# Interface replacements in a nanobody against ribonuclease VapC

## The starting design and its pose

The starting design was a 116-residue nanobody (VHH) modelled against helices and adjoining loops of the bacterial ribonuclease VapC.

Target sequence: MIVLDTNVLSEIMRANPDENVLTWLDSQYVHDLHITSITVSELLYGVARLAHGKRKTALRGAIESMLDGELAGKVLAFDETAARCYAILVAQREAQGRPISSAVAQIAAICHSRDAVLATRNGKDFEATGVAVIDPWTAA

Starting nanobody: QLQLVESGGGLVQAGGSMRLSCAASGTEFIFYMGWHRQAPGKQRELVAKINPGGADYDDSVKGRFTISRDNTKNTVYLQMNSLKVEDTAVYYCAALVGILTMERYWGQGTQVTVSS

Predicted structure:
């Protein structure tokens, strides 16, 4: 089970995505790919903020098509199991003097509760969370 | 299964213009459309591509070629201006179905010949 962070999906949707990211993604089984409900909110919020026009309409259509098709049944919720992981993870990071944002902690807790690997560019945000991280920009 | 139908190729004098079209048939969501070309004895190369994030071009055609897409018709266009003999190639339409799946489809190709 692989969870894609918001920054991976944003890269794929750029005019000229990073070639390493595309190569890494092409090597994955689409069935193994998941996102969190946190990422859904971040993607749709990012589109909602765009100025009205063709770009906004096209990006909204692309995200909704992906959610209804390729990622149907692949959106992981922040459920009670994840909430229990969240409490421990946040407390541990605070005890280390390395506080963690709510969104990052929720994503990490979901990954932890599902034994999932997280694909992200921001591996630093997930340090000391116990979450296995892959950086598609540098994966070989 | 997605099918791509290209049109608009032919013979043109150097300095002239030509417009290629590619219509996609099928119900699949097409995230990315683009144009590649293959000159005799060379590998197929990207010319231009377009997705919701915008358009991108090979350096050899920047400022001369313009890609555009009509999503209501699932059709991509390549406007080629200031044509050079070096632009002579078979031009192929390409489409990627899905954002994560990235299944590639090719058109049949259309010959573009630029005479001096």
């Amino acid at each position: 089970m692989i969870v894609l962070d918001t920054n991976v999906l944003s890269e794929i949707m750029r005019a000229n995505p990073d070639e390493n990211v595309l190569t890494w993604l092409d090597s994955q089984y689409v069935h193994d790919l998941h996102i969190t409900s946190i990422t859904v909110s971040e993607l749709l919020y990012g589109v909602a903020r765009l100025a009205h026009g063709k770009r906004k309409t096209a990006l909204r259509g692309a995200i909704e098509s992906m959610l209804d098709g390729e990622l149907a049944g692949k959106v992981l919720a922040f459920d009670e199991t994840a909430a229990r992981c969240y409490a421990i993870l946040v407390a541990q990071r605070e005890a280390q003097g390395r506080p963690i944002s709510s969104a990052v902690a929720q994503i990490a807790a979901i990954c932890h509760s599902r034994d999932a690997v997280l694909a992200t560019r921001n591996g630093k945000d997930f340090e000391a969370t116990g979450v296995a991280v892959i950086d598609p920009w540098t994966a070989a | 299964q997605l099918q791509l139908v290209e049109s608009g190729g032919g013979l043109v004098q150097a300095g002239g213009s030509m417009r290629l079209s590619c219509a996609a048939s099928g119900t699949e969501f097409i995230f990315y459309m683009g144009w590649h070309r293959q000159a005799p004895g060379k590998q197929r190369e990207l010319v231009a591509k377009i997705n919701p994030g915008g358009a991108d071009y090979d350096d050899s055609v920047k400022g001369r070629f313009t890609i555009s897409r009509d999503n209501t018709k699932n059709t991509v266009y390549l406007q080629m201006n200031s044509l050079k003999v070096e632009d002579t190639a078979v031009y192929y339409c390409a489409a990627l179905v899905g954002i994560l799946t990235m299944e590639r489809y090719w058109g049949q190709g259309t010959q573009v010949t630029v005479s001096s």

Residues are numbered sequentially along each chain, not by an antibody scheme. In CDR1, Phe29 and Phe31 together covered target Met13, Ala62 and Ser65. CDR2 followed the target segment from Met13 to Asn16: Asn51 and Gly53 hydrogen-bonded to its backbone, and Lys49 and Asp56 to Asn16, while Pro52 rested on target Ala58 and Leu59. In CDR3, Ile99, Leu100 and Met102 lay on a largely hydrophobic surface, and the backbone of residues 99 to 101 hydrogen-bonded to target Glu70.

Nothing was measured in a laboratory, and every structure and effect described here was computed. Each design was compared with the parent sequence, meaning the best design up to that point.

## CDR3 around Glu70 and CDR2 along the target loop

T101M was predicted to leave the stability of the complex essentially unchanged. Methionine gave up the threonine side-chain hydrogen bond to target Glu70 but kept the backbone one, and it settled against Val30 and Glu70. Binder Phe29 also reached target Gly61. The added packing may have offset the lost bond, and threonine was retained.

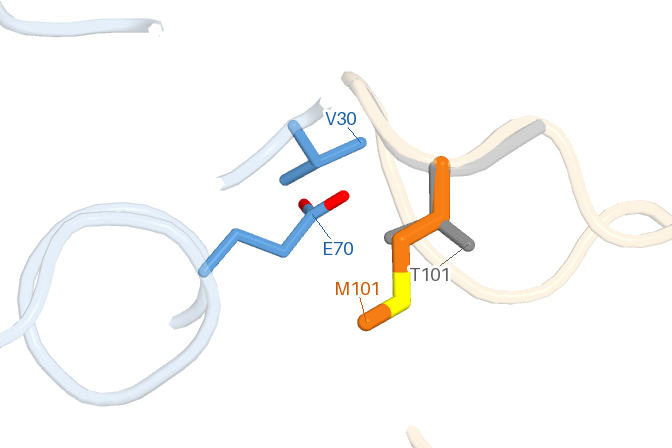
T101M beside target Val30 and Glu70, with the old side chain in gray, the new one in orange and target residues in blue. Only one of the repeated predictions is pictured each time, with dashes for its possible hydrogen bonds; only those that persist from model to model count as bonds in the text.

N51Y with L100Y gave what was expected to be a far poorer binder than the parent sequence. Asn51 had bonded to the backbone of target Arg14, and Leu100 had nestled among target Leu25, Val30, Leu33, Met66, Glu70 and Leu71. The variant could not be placed reliably. Either site may have lacked room for tyrosine, but the effects could not be separated.

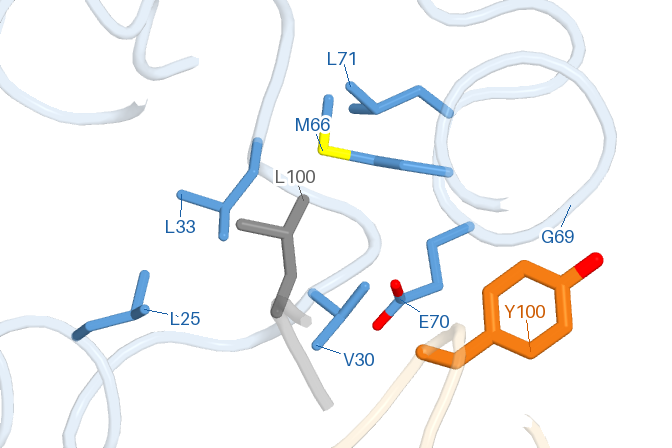
L100Y laid onto the earlier design's pose, among target Leu25, Val30, Leu33, Met66, Glu70 and Leu71.

P52I appeared detrimental to predicted binding. Proline had fitted against the target helix at Ala58 and Leu59, whereas the isoleucine design had no dependable pose. Both side chains are nonpolar, so the compact shape of proline or its restraint on the backbone may have mattered.

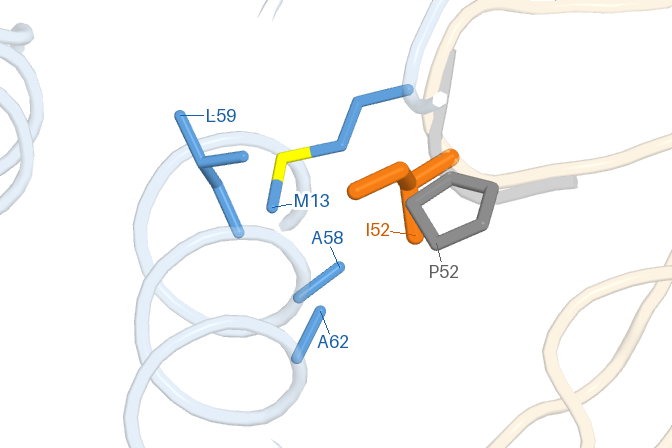
P52I near target Met13, Ala58, Leu59 and Ala62.

Combining N51M and I99L destabilized the modelled complex. Methionine lacks the amide through which Asn51 had bonded to target Arg14, and leucine shifts the branch point of a side chain that had lain on target Ala62 and Met66. The new pose was uncertain, and either replacement could have been responsible.

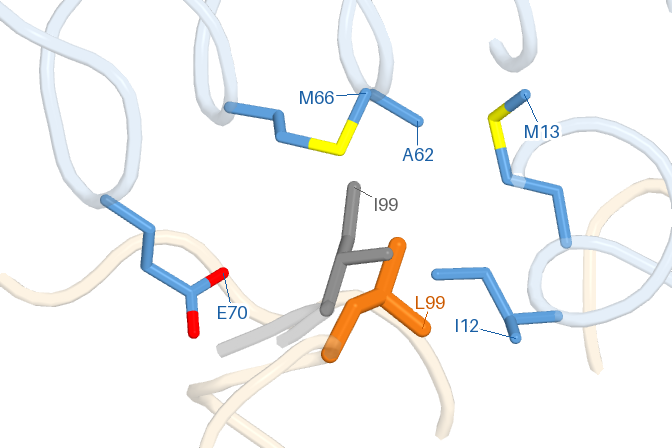
I99L near target Ile12, Met13, Ala62, Met66 and Glu70.

The G98N design was predicted to bind much more poorly than the parent sequence. Gly98 had only grazed target Glu70, and no trustworthy pose emerged with asparagine. The position immediately precedes the CDR3 stretch that bonded to Glu70, but its own contacts did not explain the loss.

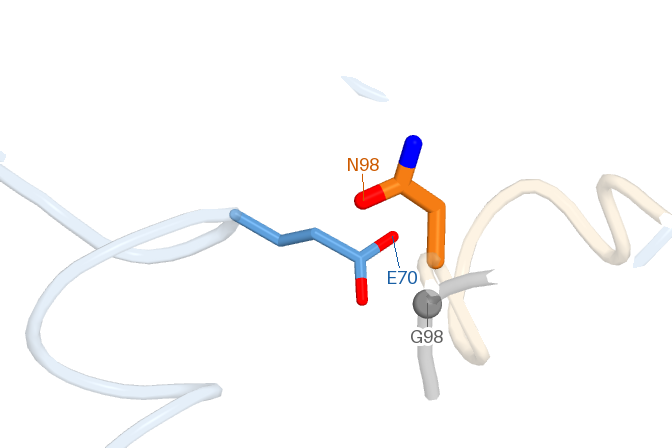
G98N beside target Glu70.

G54I appeared strongly detrimental to computed binding. Gly54 had made only marginal contact with target Ala15, and the variant's placement was unresolved. A bulky, beta-branched hydrophobic residue may have suited this bend of CDR2 poorly. The starting design remained the parent sequence.

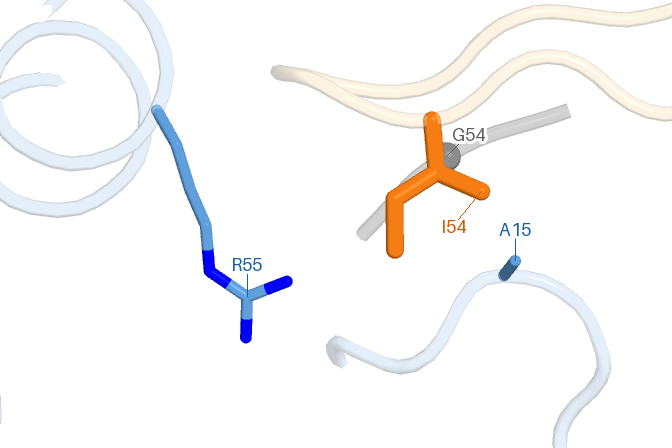
G54I near target Ala15 and Arg55.

## The Leu22 to Asp26 helix and the hydrophobic surface

M102R was predicted to stabilize the complex greatly. Like methionine, arginine lay along target Leu22 and Leu25, but it also formed a salt bridge with Asp26. Its long aliphatic stem and charged tip probably suited a helix that presents leucines beside an acid. Although binder Leu100 lost contact with target Leu25, this design became the parent sequence.

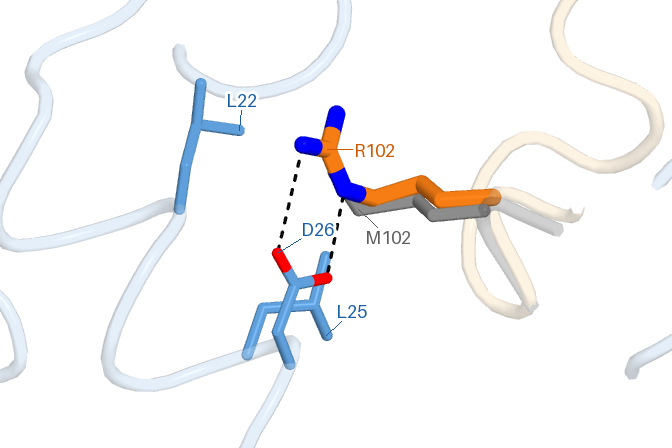
M102R with target Leu22, Leu25 and Asp26.

G54I with R102T was expected to give a far poorer binder than the new parent sequence. Threonine is short and uncharged, so it could not reproduce the arginine salt bridge to target Asp26. No reliable pose was obtained, however, and since G54I had already been damaging alone, the share due to R102T was unknown.

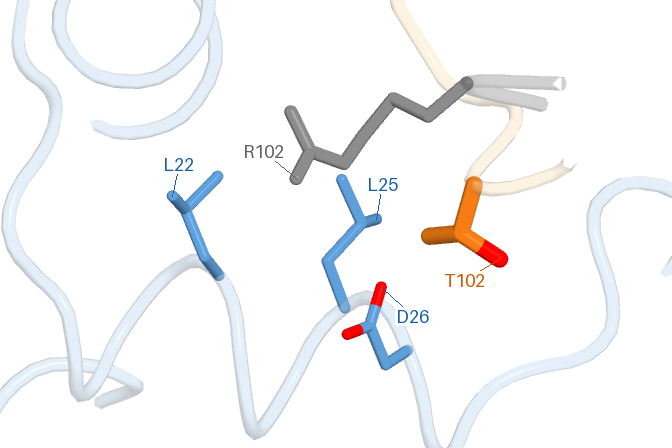
R102T with target Leu22, Leu25 and Asp26.

P52Y with L100N appeared highly detrimental to modelled binding. In the parent sequence, Pro52 had met target Ala58 and Leu59, and Leu100 had met Leu33, Glu70 and Leu71. The variant could not be positioned with confidence. A large ring in place of proline and a polar amide on a hydrophobic surface were both plausible causes.

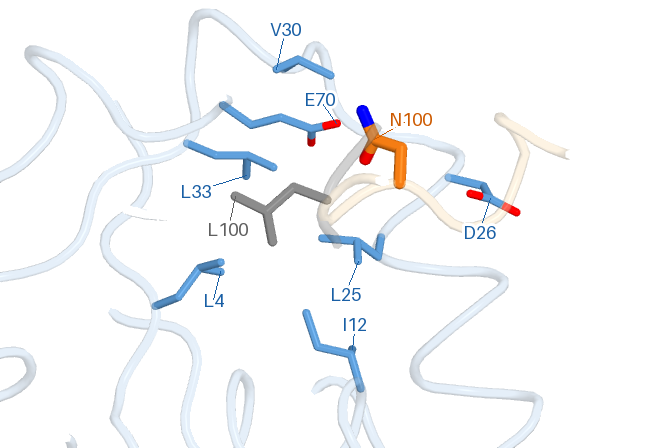
L100N among target Leu4, Ile12, Leu25, Asp26, Val30, Leu33 and Glu70.

## Contacts around Ala15, Asn16 and Glu70

N51Y with T101Y greatly destabilized the predicted complex. Tyr51 leaned on target Ala15 instead of bonding to the Arg14 backbone. Tyr101 lay against target Val30 and Glu70, keeping the backbone bond to Glu70 but losing the side-chain one. Elsewhere, binder Lys49 gained a bond to the target Ala15 backbone and Pro52 reached Ala62, but Lys49 and Asp56 stopped packing against Asn16, and Arg102 lost its salt bridge. The pair thus seemed to unsettle both CDR2 and CDR3.

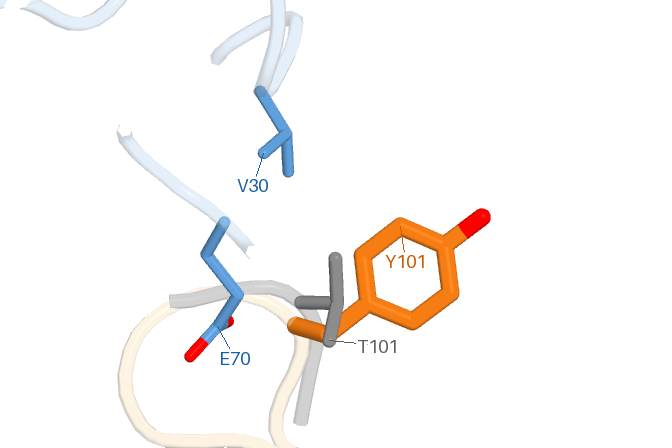
T101Y beside target Val30 and Glu70.

G98A was predicted to yield a poorer binder than the parent sequence. Alanine contacted target Glu70 more fully than glycine had, and binder Gly53 gained a backbone bond with target Met13. However, binder Phe31 lost target Ala62, and binder Lys49 lost Asn16. The local gain may have come at the expense of the fit elsewhere.

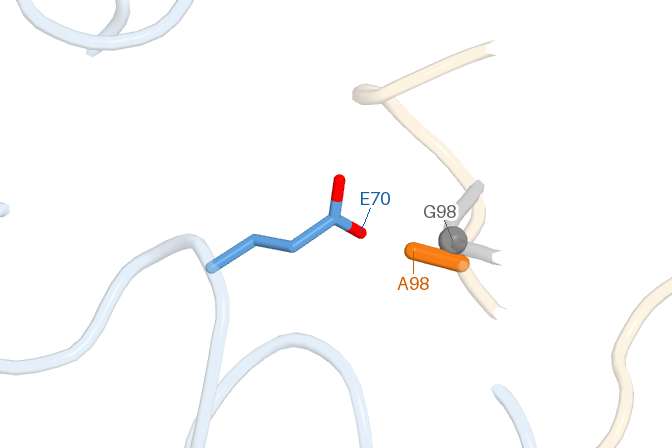
G98A beside target Glu70.

G53P with D56P appeared unfavorable to computed binding. Pro53 pressed against target Arg14, Ala15 and Leu59, where glycine had made little contact, while position 56 moved from target Asn16 to Ala15. Binder Asn51 also gained a bond to the Ala15 backbone. These contacts did not account for the decline, although proline restricts the backbone and removes its amide hydrogen, which may have been costly at either site.

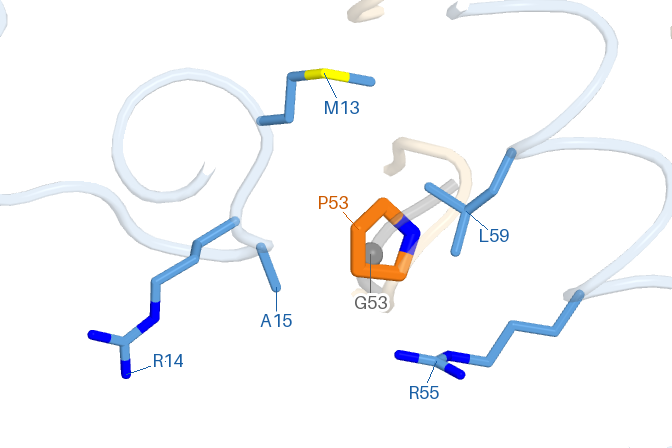
G53P among target Met13, Arg14, Ala15, Arg55 and Leu59.

## CDR1 at the edge of the interface

Y32E stabilized the modelled complex. Neither tyrosine nor glutamate made a persistent contact with the target. The visible differences lay in CDR2, where Asp56 gained contact with target Ala15 and Lys49 lost its hydrogen bond and packing with target Asn16. These did not explain the improvement, which may have been indirect. Y32E was carried forward alongside M102R.

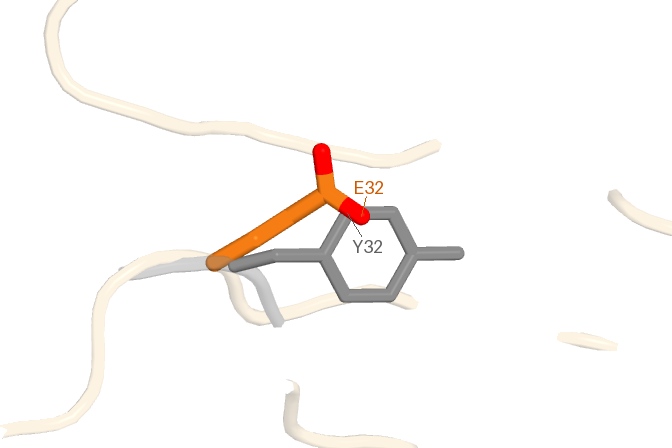
Y32E in the binder, with no target residue close enough to be drawn.

## The loop beside Arg55 and the approach to Glu70

G54D with A55S was expected to bind on par with the parent sequence. Both original residues had only brushed target Ala15. Ser55 did the same, whereas Asp54 rested on Ala15 and bonded to its backbone. Binder Lys49, Asn51 and Gly53 gained hydrogen bonds to target Ala15, Met13 and Arg55, respectively, while Arg102 lost packing against target Asp26. The new bonds may only have repaid the cost of removing water from polar groups, and neither replacement was kept.

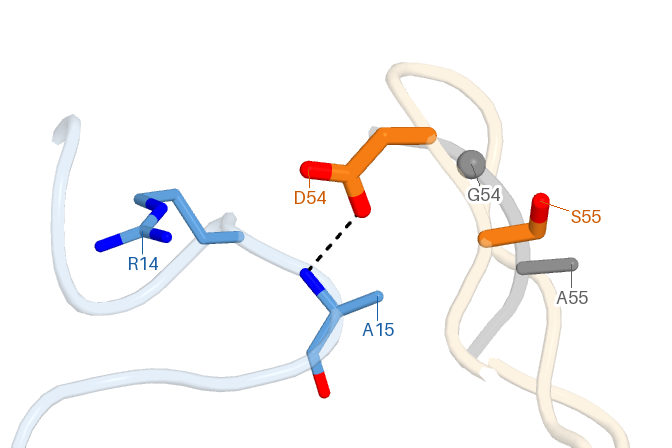
G54D and A55S near target Arg14 and Ala15.

G53D with D56Y appeared beneficial to predicted binding. Where glycine had skimmed the target, Asp53 lay against Arg14 and Ala15, bonded to the Ala15 backbone and formed a salt bridge with target Arg55. Tyr56 kept the contact that aspartate had made with target Asn16 but not that with Ala15, and binder Asn51 added a bond to the target Met13 backbone. The charge pairing was a plausible source of the gain, although neither replacement was tested alone. Both entered the parent sequence.

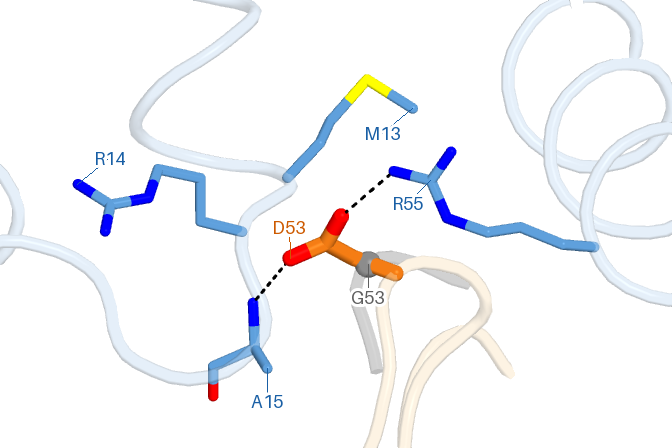
G53D with target Met13, Arg14, Ala15 and Arg55.

G98Y left the computed stability of the complex about the same and was not kept. Tyrosine turned a glancing contact with target Glu70 into packing, while binder Thr101 lost its packing against Val30 and Glu70, and Asn51 lost its bond to target Met13. Because asparagine and alanine had fared worse, albeit in earlier parent sequences, size alone could not explain this position.

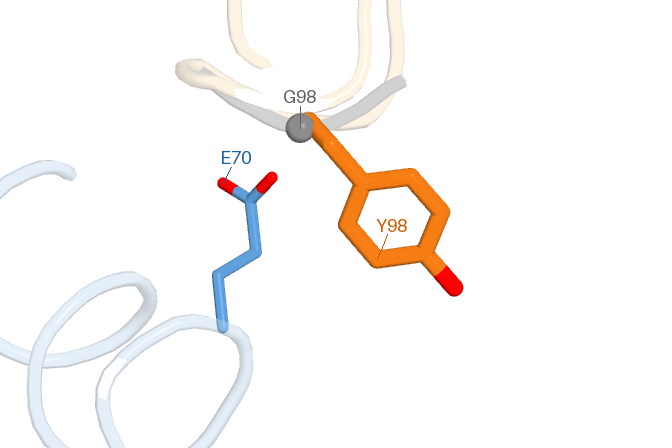
G98Y beside target Glu70.

The N51F design was predicted to be a far poorer binder than the parent sequence. Asn51 had bonded to the backbone of target Met13 and Arg14, whereas phenylalanine merely lay on Ala15. Binder Asp53 shifted from target Arg14 toward Leu59 and lost its Ala15 bond, and binder Leu100 lost target Leu33. New bonds from binder Lys49 to target Ala15 and Asn16 did not compensate. This single replacement suggested that the site suited a small polar amide, consistent with the designs containing N51Y and N51M.

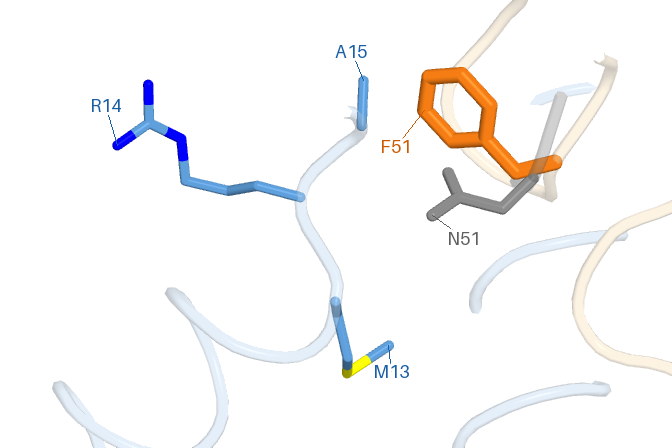
N51F with target Met13, Arg14 and Ala15.

## The interface as a whole

The best design overall carried Y32E, G53D, D56Y and M102R. Its interface was modelled with confidence, and it was predicted to bind far better than the starting design.

Final nanobody: QLQLVESGGGLVQAGGSMRLSCAASGTEFIFEMGWHRQAPGKQRELVAKINPDGAYYDDSVKGRFTISRDNTKNTVYLQMNSLKVEDTAVYYCAALVGILTRERYWGQGTQVTVSS

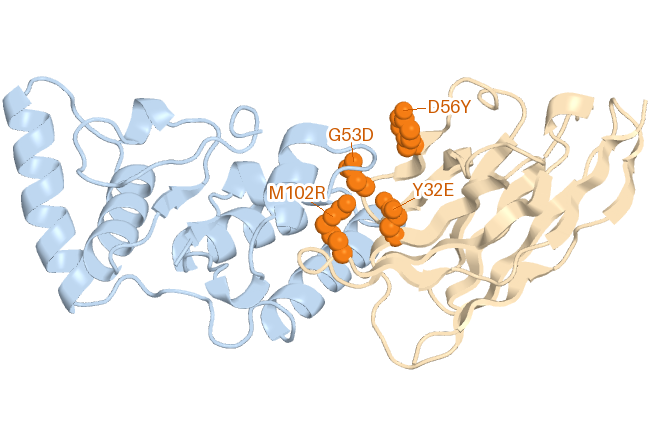
The final complex, with the target in pale blue, the binder in pale orange and the side chains that differ from the start as orange spheres.

The predictions favored a binder that combined hydrophobic packing with well-placed polar groups. Phe29, Phe31, Pro52 and Ile99 covered target Met13 and the helix from Ala58 to Met66, while Leu100 lay among target Leu33, Met66 and Leu71. The CDR3 backbone held target Glu70, and the Asn51 amide engaged the target backbone at Met13 and Arg14. The clearest gain came from a long, positive side chain at binder position 102, able to cover target Leu22 and Leu25 while pairing with Asp26. An acid at position 53 facing target Arg55 was favored in combination with tyrosine at 56, and glutamate at 32 helped for no evident structural reason.

The predictions argued against an aromatic ring at binder position 51 and isoleucine at 52 or 54, and nothing tried at 98 improved on glycine. Designs with tyrosine or asparagine at 100, or prolines at 53 and 56, also fared poorly, though these were tested only in paired replacements. Methionine at 101 and the Asp54 and Ser55 pair were tolerated without benefit. Overall, the predictions favored matching the target's charges while preserving compact packing and backbone hydrogen bonds, rather than simply adding contact.